# Optimizing a minibinder against a DUF5625 family protein

The target is a DUF5625 family protein from an unclassified *Sulfuricurvum*; the sequence may be one domain of it.

Target sequence: MLKIGVIIMALMSCLHAGWFGDLFDDTPKPPIEVPIDMSKAGIVADFVIRSDDSEKYRDFWLVFVRYPSGKYREEIKDSTPWLDEFIGGGTRNIDGSEIKGTITPVKLTIYRLEKDKEPTLFYEATIEAGGRDARGFYLLDGRKMAHDMRWVKEMRLPKGKYRIRLENLKAFPELKEIEMYFAIHGMRKI

Starting minibinder, the first parent: MTKVEKELLAAYQEALEKVLKAKNKYEAMDILLDVAEKYKDKPETGGEERYMMDLFSEIFDIIHKM

Co-folded model of the target and the binder:
Amino acid sequence: MLKIGVIIMALMSCLHAGWFGDLFDDTPKPPIEVPIDMSKAGIVADFVIRSDDSEKYRDFWLVFVRYPSGKYREEIKDSTPWLDEFIGGGTRNIDGSEIKGTITPVKLTIYRLEKDKEPTLFYEATIEAGGRDARGFYLLDGRKMAHDMRWVKEMRLPKGKYRIRLENLKAFPELKEIEMYFAIHGMRKI
Amino acid sequence: MTKVEKELLAAYQEALEKVLKAKNKYEAMDILLDVAEKYKDKPETGGEERYMMDLFSEIFDIIHKM
């Protein structure tokens, strides 16, 4: 009985001071992966995140699934040859530069969100995203899926809440059949 | 080489051996994905994670060309 009373009083104190609200803030933090559809132009991702570490670099990626789980059976197609060309990477032009593949121009817009204030523009740029800059083998939801990753941007996000908006600036109907994600990663290990 | 990197290299060598004996691309890719899942939390630093990803990416390229 006494222990229950102490717990109730502590919870009430947290509610009045706002501490309890912070404990139940379910705003997602990096790492984040959200599905996107780049077959049509327009807003493909629009979500809110929380940054809890002002010093950590965050990388923004376009993710192309190449070999999803379950597609290894003979009746399921693996990646298509045109997708190798679309993504690029792996070989270099005669001048030594990396082959960028088909450029996917995107607009990345980030607003900082503060209580009782209008959102403020933190970052906005058009990025001519191209190439294959990394590879991965599992998604955050635990699915085993070989995928190629195309870098969009790297930056630090000071502690706080942000609205992240990604706009696809050009329709790519051929990507309708490709499972894609927009991802925000920091280094998973330091 | 760190202890983790030595373990990752051993995992790579075992996976590659199995991949090269696989019946087809489907079986080979399952082997790679299973190894990647098994070792996904093994790296302790960014350098170790990059090392792991480079090793497994090499196996991916072999499989992709099958």

Every structure here is a computed model, and every effect reported below was read from how a structure prediction model scored the interface, not from a binding measurement.

## S57F

Ser57 sits on the binder's third helix. In the parent, this small polar side chain hydrogen-bonded to the target's Arg135, on a strand. The mutation replaced it with a large, greasy aromatic ring.

Relative to the parent, S57F was predicted to make the interaction with the target much weaker. The model no longer placed the binder with any confidence, so there are no new contacts to interpret. A likely reason is size: phenylalanine needs far more room than serine and cannot replace its hydrogen bond.

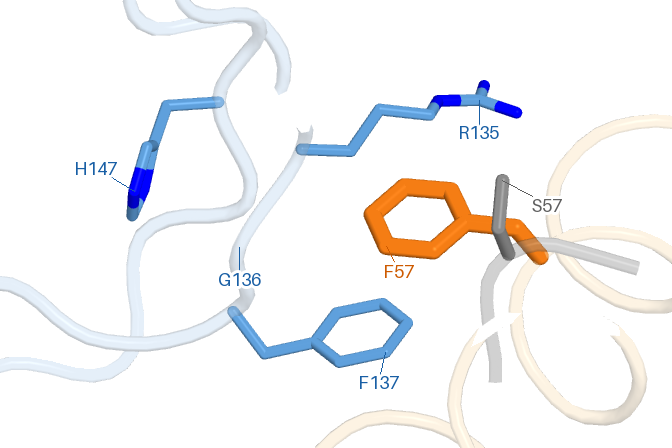
S57F close-up, with the old side chain in gray, the new one in orange and target residues Arg135, Gly136, Phe137 and His147 in blue. Each close-up shows one of several predicted models, with close polar atoms joined by dashes; the text goes by what most predictions agree on, which may be fewer bonds.

## M29H

Met29, on the binder's second helix, lay against two target tyrosines, Tyr67 and Tyr72. The mutation swapped its flexible, nonpolar chain for a polar imidazole ring.

The M29H variant was annotated as strongly affinity-lowering, again a prediction. The parent stayed in place. No reliable placement came out of the modelling, so the contacts themselves don't explain the drop. My inference is that histidine, being more polar, was a poorer match for a spot where methionine had made greasy contact with aromatic rings.

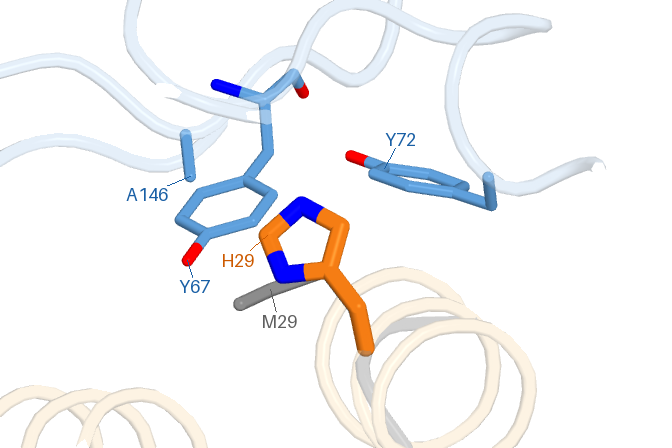
M29H close-up, with the variant laid onto the parent's pose and target residues Tyr67, Tyr72 and Ala146 shown.

## F60M

Phe60, on helix 3, had one of the broadest sets of contacts in the parent. It touched the target's Arg66, Tyr67, Arg135, Phe137 and Ala146. Methionine kept the side chain nonpolar but removed the aromatic ring.

Following F60M, the binder was expected to bind the target much less tightly, so the parent was kept. The model lost confidence in how the two proteins fit together. Since methionine is also greasy, hydrophobicity alone was apparently not enough here; the loss of the flat, rigid ring is the plausible culprit.

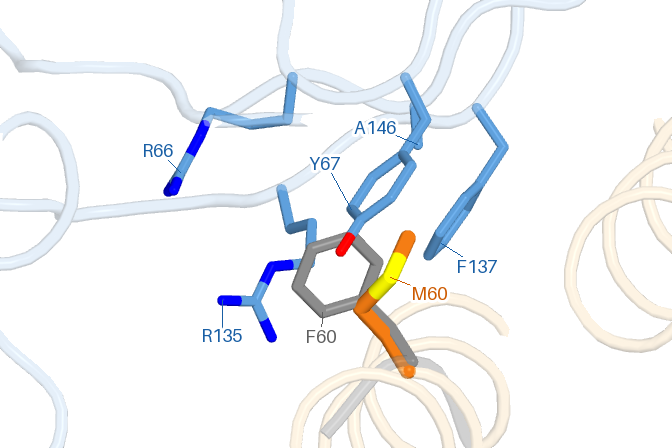
F60M close-up, with the variant laid onto the parent's pose and target residues Arg66, Tyr67, Arg135, Phe137 and Ala146 shown.

## S57H

This design returned to Ser57 and its hydrogen bond to the target's Arg135. Histidine is bulkier than serine but, unlike phenylalanine, can still form hydrogen bonds.

With S57H in place, recognition of the target was predicted to deteriorate badly, and the parent carried on unchanged. As with S57F, the predicted complex could not be trusted in detail. Both replacements were larger than serine, one polar and one not, so limited space at this position is the simplest reading of the pair.

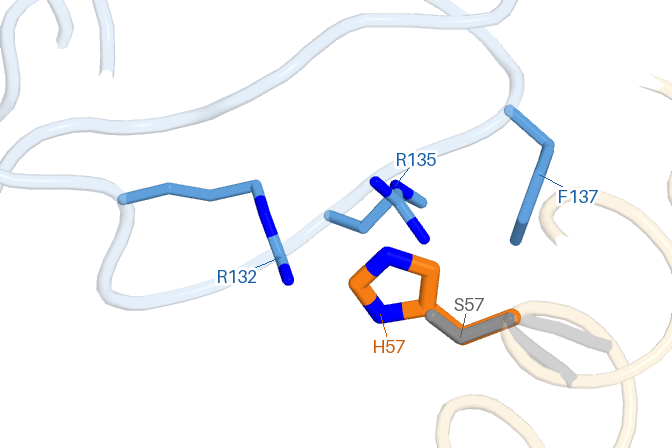
S57H close-up, with the variant laid onto the parent's pose and target residues Arg132, Arg135 and Phe137 shown.

## K25E

Lys25, on helix 2, rested against the target's Tyr67. The mutation reversed its charge from positive to negative.

Of the two, the better predicted binder of the target was the parent, by a plain margin. The new contacts don't make the reason obvious: Glu25 still touched Tyr67 and even gained a hydrogen bond to it. Elsewhere, Leu32 and Phe60 lost their contacts with the target's Phe137, while Lys40 and Met52 gained contacts with that same residue. The change of charge may have been unfavorable, but that is only an inference.

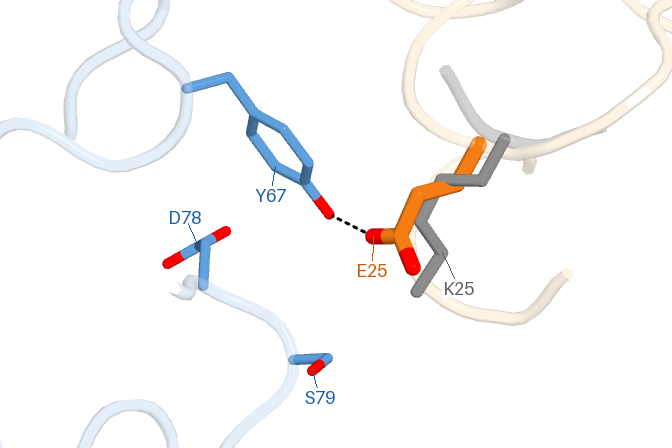
K25E close-up, with target residues Tyr67, Asp78 and Ser79 shown.

## E37P

Glu37, near the end of helix 2, formed a salt bridge with the target's Lys144. Proline has no charge, and it is usually a poor fit within a helix.

One would expect the E37P variant to bind the target about as tightly as the parent, going by the prediction. It was not carried forward. Pro37 still touched Lys144 and added contacts with Phe137 and Tyr138, while Leu33 reached Met145 and the backbone of Ser57 hydrogen-bonded to Arg135. These new contacts may have made up for the lost salt bridge.

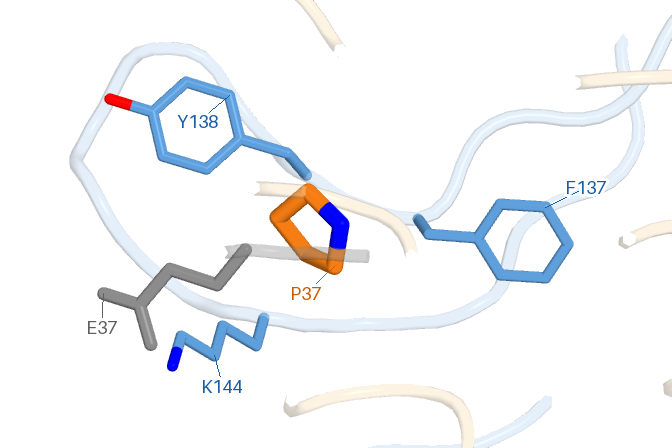
E37P close-up, with target residues Phe137, Tyr138 and Lys144 shown.

## F60Q

Back at Phe60, with its contacts to Arg66, Tyr67, Arg135, Phe137 and Ala146 on the target, this mutation put in glutamine, which is polar and has no ring.

Relative to the parent, F60Q was predicted to make the interaction with the target far weaker, and it was dropped. The modelled arrangement was again too uncertain to read. Neither glutamine nor methionine stood in for phenylalanine, which fits the idea that the aromatic ring itself matters here.

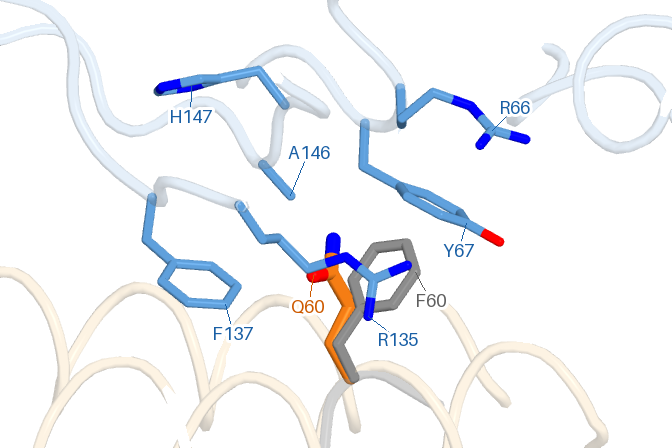
F60Q close-up, with the variant laid onto the parent's pose and target residues Arg66, Tyr67, Arg135, Phe137, Ala146 and His147 shown.

## A36K

Ala36, on helix 2, made a small contact with the target's Phe137. Lysine replaced its single methyl group with a long, positively charged chain.

The A36K variant was annotated as strongly affinity-lowering by the prediction, leaving the parent as it was. The model offered no dependable position for Lys36. The likely problem is that a long, charged side chain was put where a small, nonpolar one had sat against an aromatic ring.

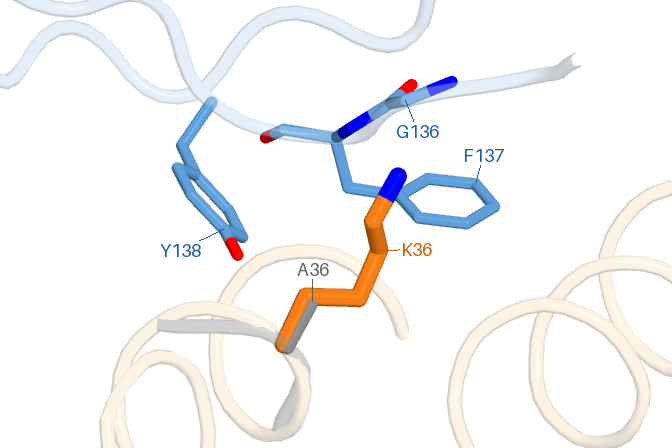
A36K close-up, with the variant laid onto the parent's pose and target residues Gly136, Phe137 and Tyr138 shown.

## E49T

Glu49, on helix 3, lay against the target's Arg188. Threonine is shorter and uncharged.

Following E49T, the binder was predicted to bind the target about as tightly as the parent, and the parent was retained. Thr49 made only a marginal contact with Lys189, although the backbone of Ser57 picked up a hydrogen bond to Arg135. The original contact with Arg188 was probably contributing little, at least in this parent.

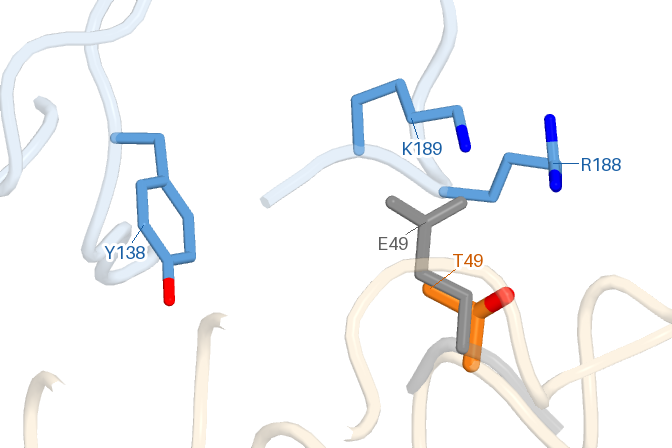
E49T close-up, with target residues Tyr138, Arg188 and Lys189 shown.

## M53N

Met53, on helix 3, made a greasy contact with the target's Phe137. Asparagine is shorter and polar.

With M53N in place, recognition of the target was predicted to improve, so this variant became the new parent. The Asn53 side chain hydrogen-bonded to the backbone of the target's Arg135, and the backbone of Ser57 also hydrogen-bonded to Arg135. The likely gain was polar pairing with the target strand, worth more than the lost contact with Phe137.

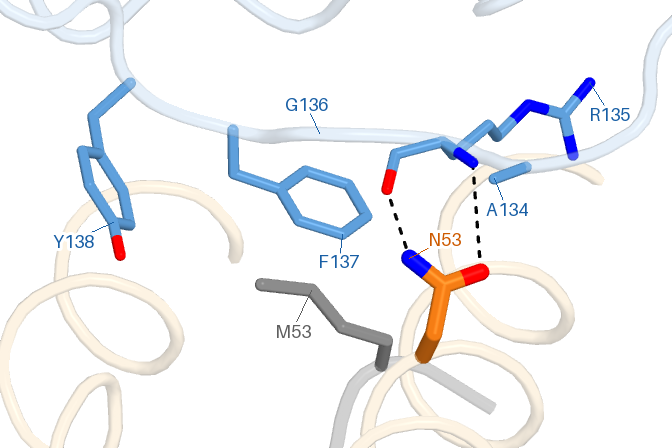
M53N close-up, with target residues Ala134, Arg135, Gly136, Phe137 and Tyr138 shown.

## H64F

His64, toward the end of helix 3, both touched and hydrogen-bonded to the target's Tyr67 and Asp84. Phenylalanine kept an aromatic ring but gave up the ability to form those hydrogen bonds. This design, like those after it, was built on the M53N parent.

Of the two, the better predicted binder was the parent, by a wide margin. Phe64 still touched Tyr67 and Asp84 and added Ser79, but Asn53 lost its hydrogen bond to the backbone of Arg135. Contact was kept and polar pairing was lost, which probably explains much of the drop.

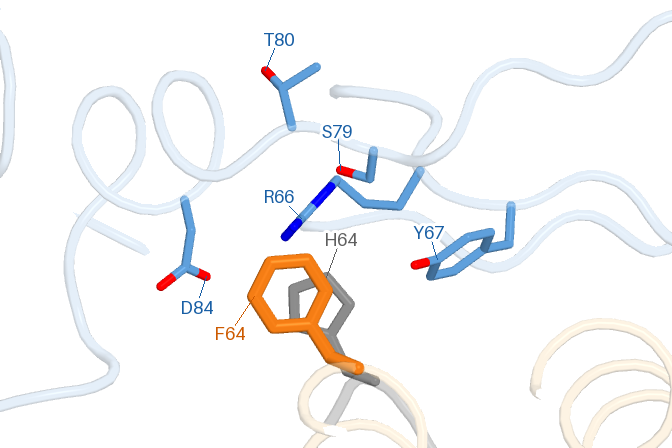
H64F close-up, with target residues Arg66, Tyr67, Ser79, Thr80 and Asp84 shown.

## K25Y

Lys25 still rested against the target's Tyr67 in the M53N parent. Tyrosine offered an aromatic ring in place of the long, charged chain.

One would expect the K25Y variant to bind the target much more weakly than the parent, according to the prediction, and the parent stood. The interface was not confidently modelled. K25E and K25Y both removed lysine's positive charge, so that charge may be useful here, though the contacts don't prove it.

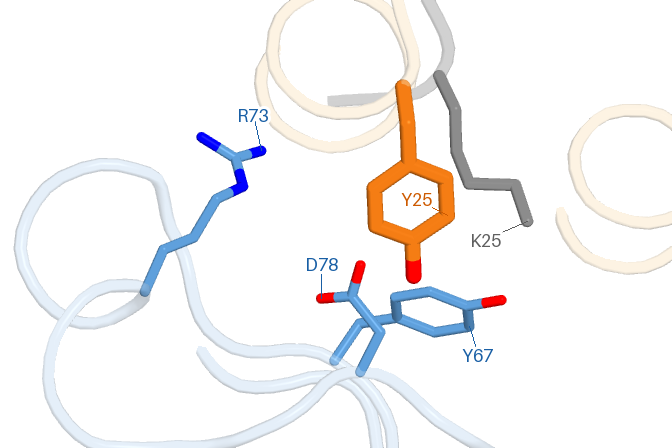
K25Y close-up, with the variant laid onto the parent's pose and target residues Tyr67, Arg73 and Asp78 shown.

## F56R

Phe56, on helix 3, packed against the target's Phe137, ring to aromatic residue. Arginine brought a long, positively charged chain.

Relative to the parent, F56R was predicted to make the interaction with the target much weaker, so it went no further. The model could not settle on a binding arrangement. Trading a nonpolar aromatic side chain for a charged one beside Phe137 is the probable cause.

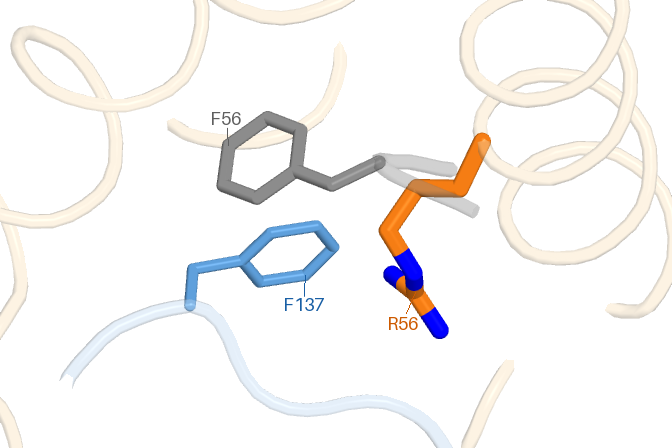
F56R close-up, with the variant laid onto the parent's pose and target residue Phe137 shown.

## G46R

Gly46, at the start of the helix 3 region, has no side chain and only grazed the target's Arg188, Lys189 and Ile190. Arginine added both reach and positive charge.

The G46R variant was annotated as affinity-enhancing by the prediction and replaced the M53N design as the parent. Arg46 formed salt bridges with the target's Asp59 and Glu154, while Lys25 lost its contact with Tyr67. Opposite charges meeting is the natural explanation, and the gain evidently outweighed the lost contact.

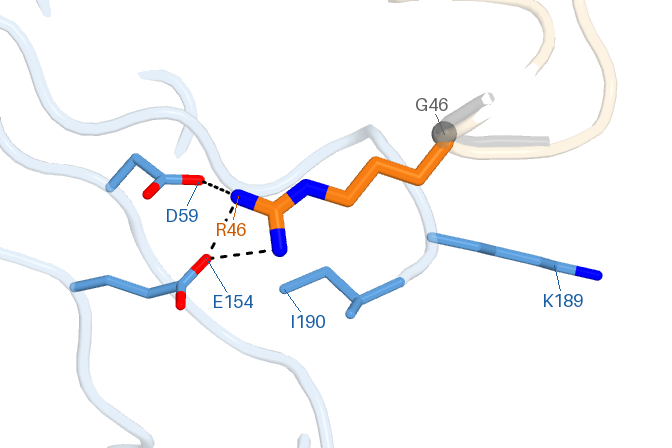
G46R close-up, with target residues Asp59, Glu154, Lys189 and Ile190 shown.

## H64M

His64 kept its contacts and hydrogen bonds to Tyr67 and Asp84 in the parent, which now carried M53N + G46R. Methionine is nonpolar and flexible.

Following H64M, the binder was predicted to bind the target much less tightly, and the parent was kept. Met64 touched Tyr67 and Thr80 but no longer Asp84. Lys25 regained Tyr67 and Phe60 gained Phe137, yet neither offset the damage. Like H64F, this mutation removed histidine's hydrogen bonds, the likeliest shared cause.

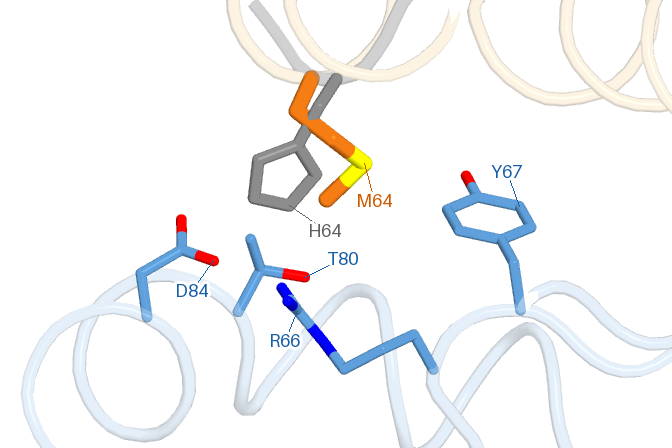
H64M close-up, with target residues Arg66, Tyr67, Thr80 and Asp84 shown.

## The best design

The overall best was the starting binder with M53N + G46R, predicted to be far better than the start.

Final binder sequence: MTKVEKELLAAYQEALEKVLKAKNKYEAMDILLDVAEKYKDKPETRGEERYMNDLFSEIFDIIHKM

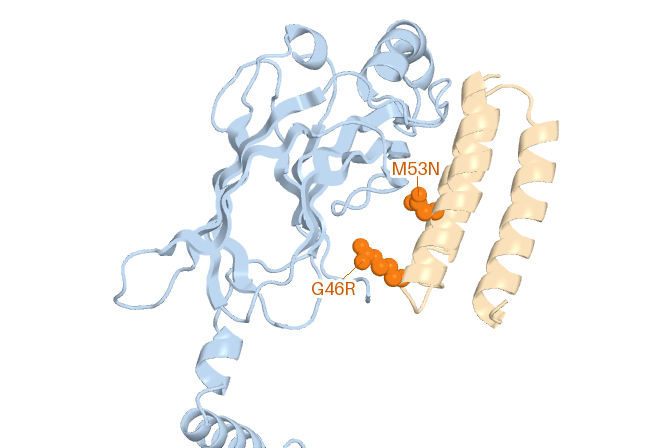
The whole final complex, with the target in pale blue, the binder in pale orange and the side chains that differ from the start, Arg46 and Asn53, as orange spheres.

## What this target wants from a binder

The predictions favor a nonpolar center with well-placed polar contacts around it. Phe60 and Phe56 should stay aromatic: Phe60 tolerated neither methionine nor glutamine, and Phe56 did not tolerate arginine. Met29 is best left nonpolar near Tyr67, and Ala36 small beside Phe137.

Around the target's Arg135, Ser57 should stay small and polar, while position 53 favors asparagine, which can reach the strand's backbone. His64 needs to keep its hydrogen bonds to Tyr67 and Asp84; greasy replacements kept some contact but still lost out. At position 46, a positive charge suits the acidic pair Asp59 and Glu154.

Lys25 is best left as lysine, though the reason is less certain, since the final design did without its contact with Tyr67. Positions 37 and 49 look more forgiving: losing glutamate there cost little in the parent tested. Above all, the predictions advise against bulk at Ser57, charge against Phe137 at positions 36 and 56, and trading His64's hydrogen bonds for greasy contact.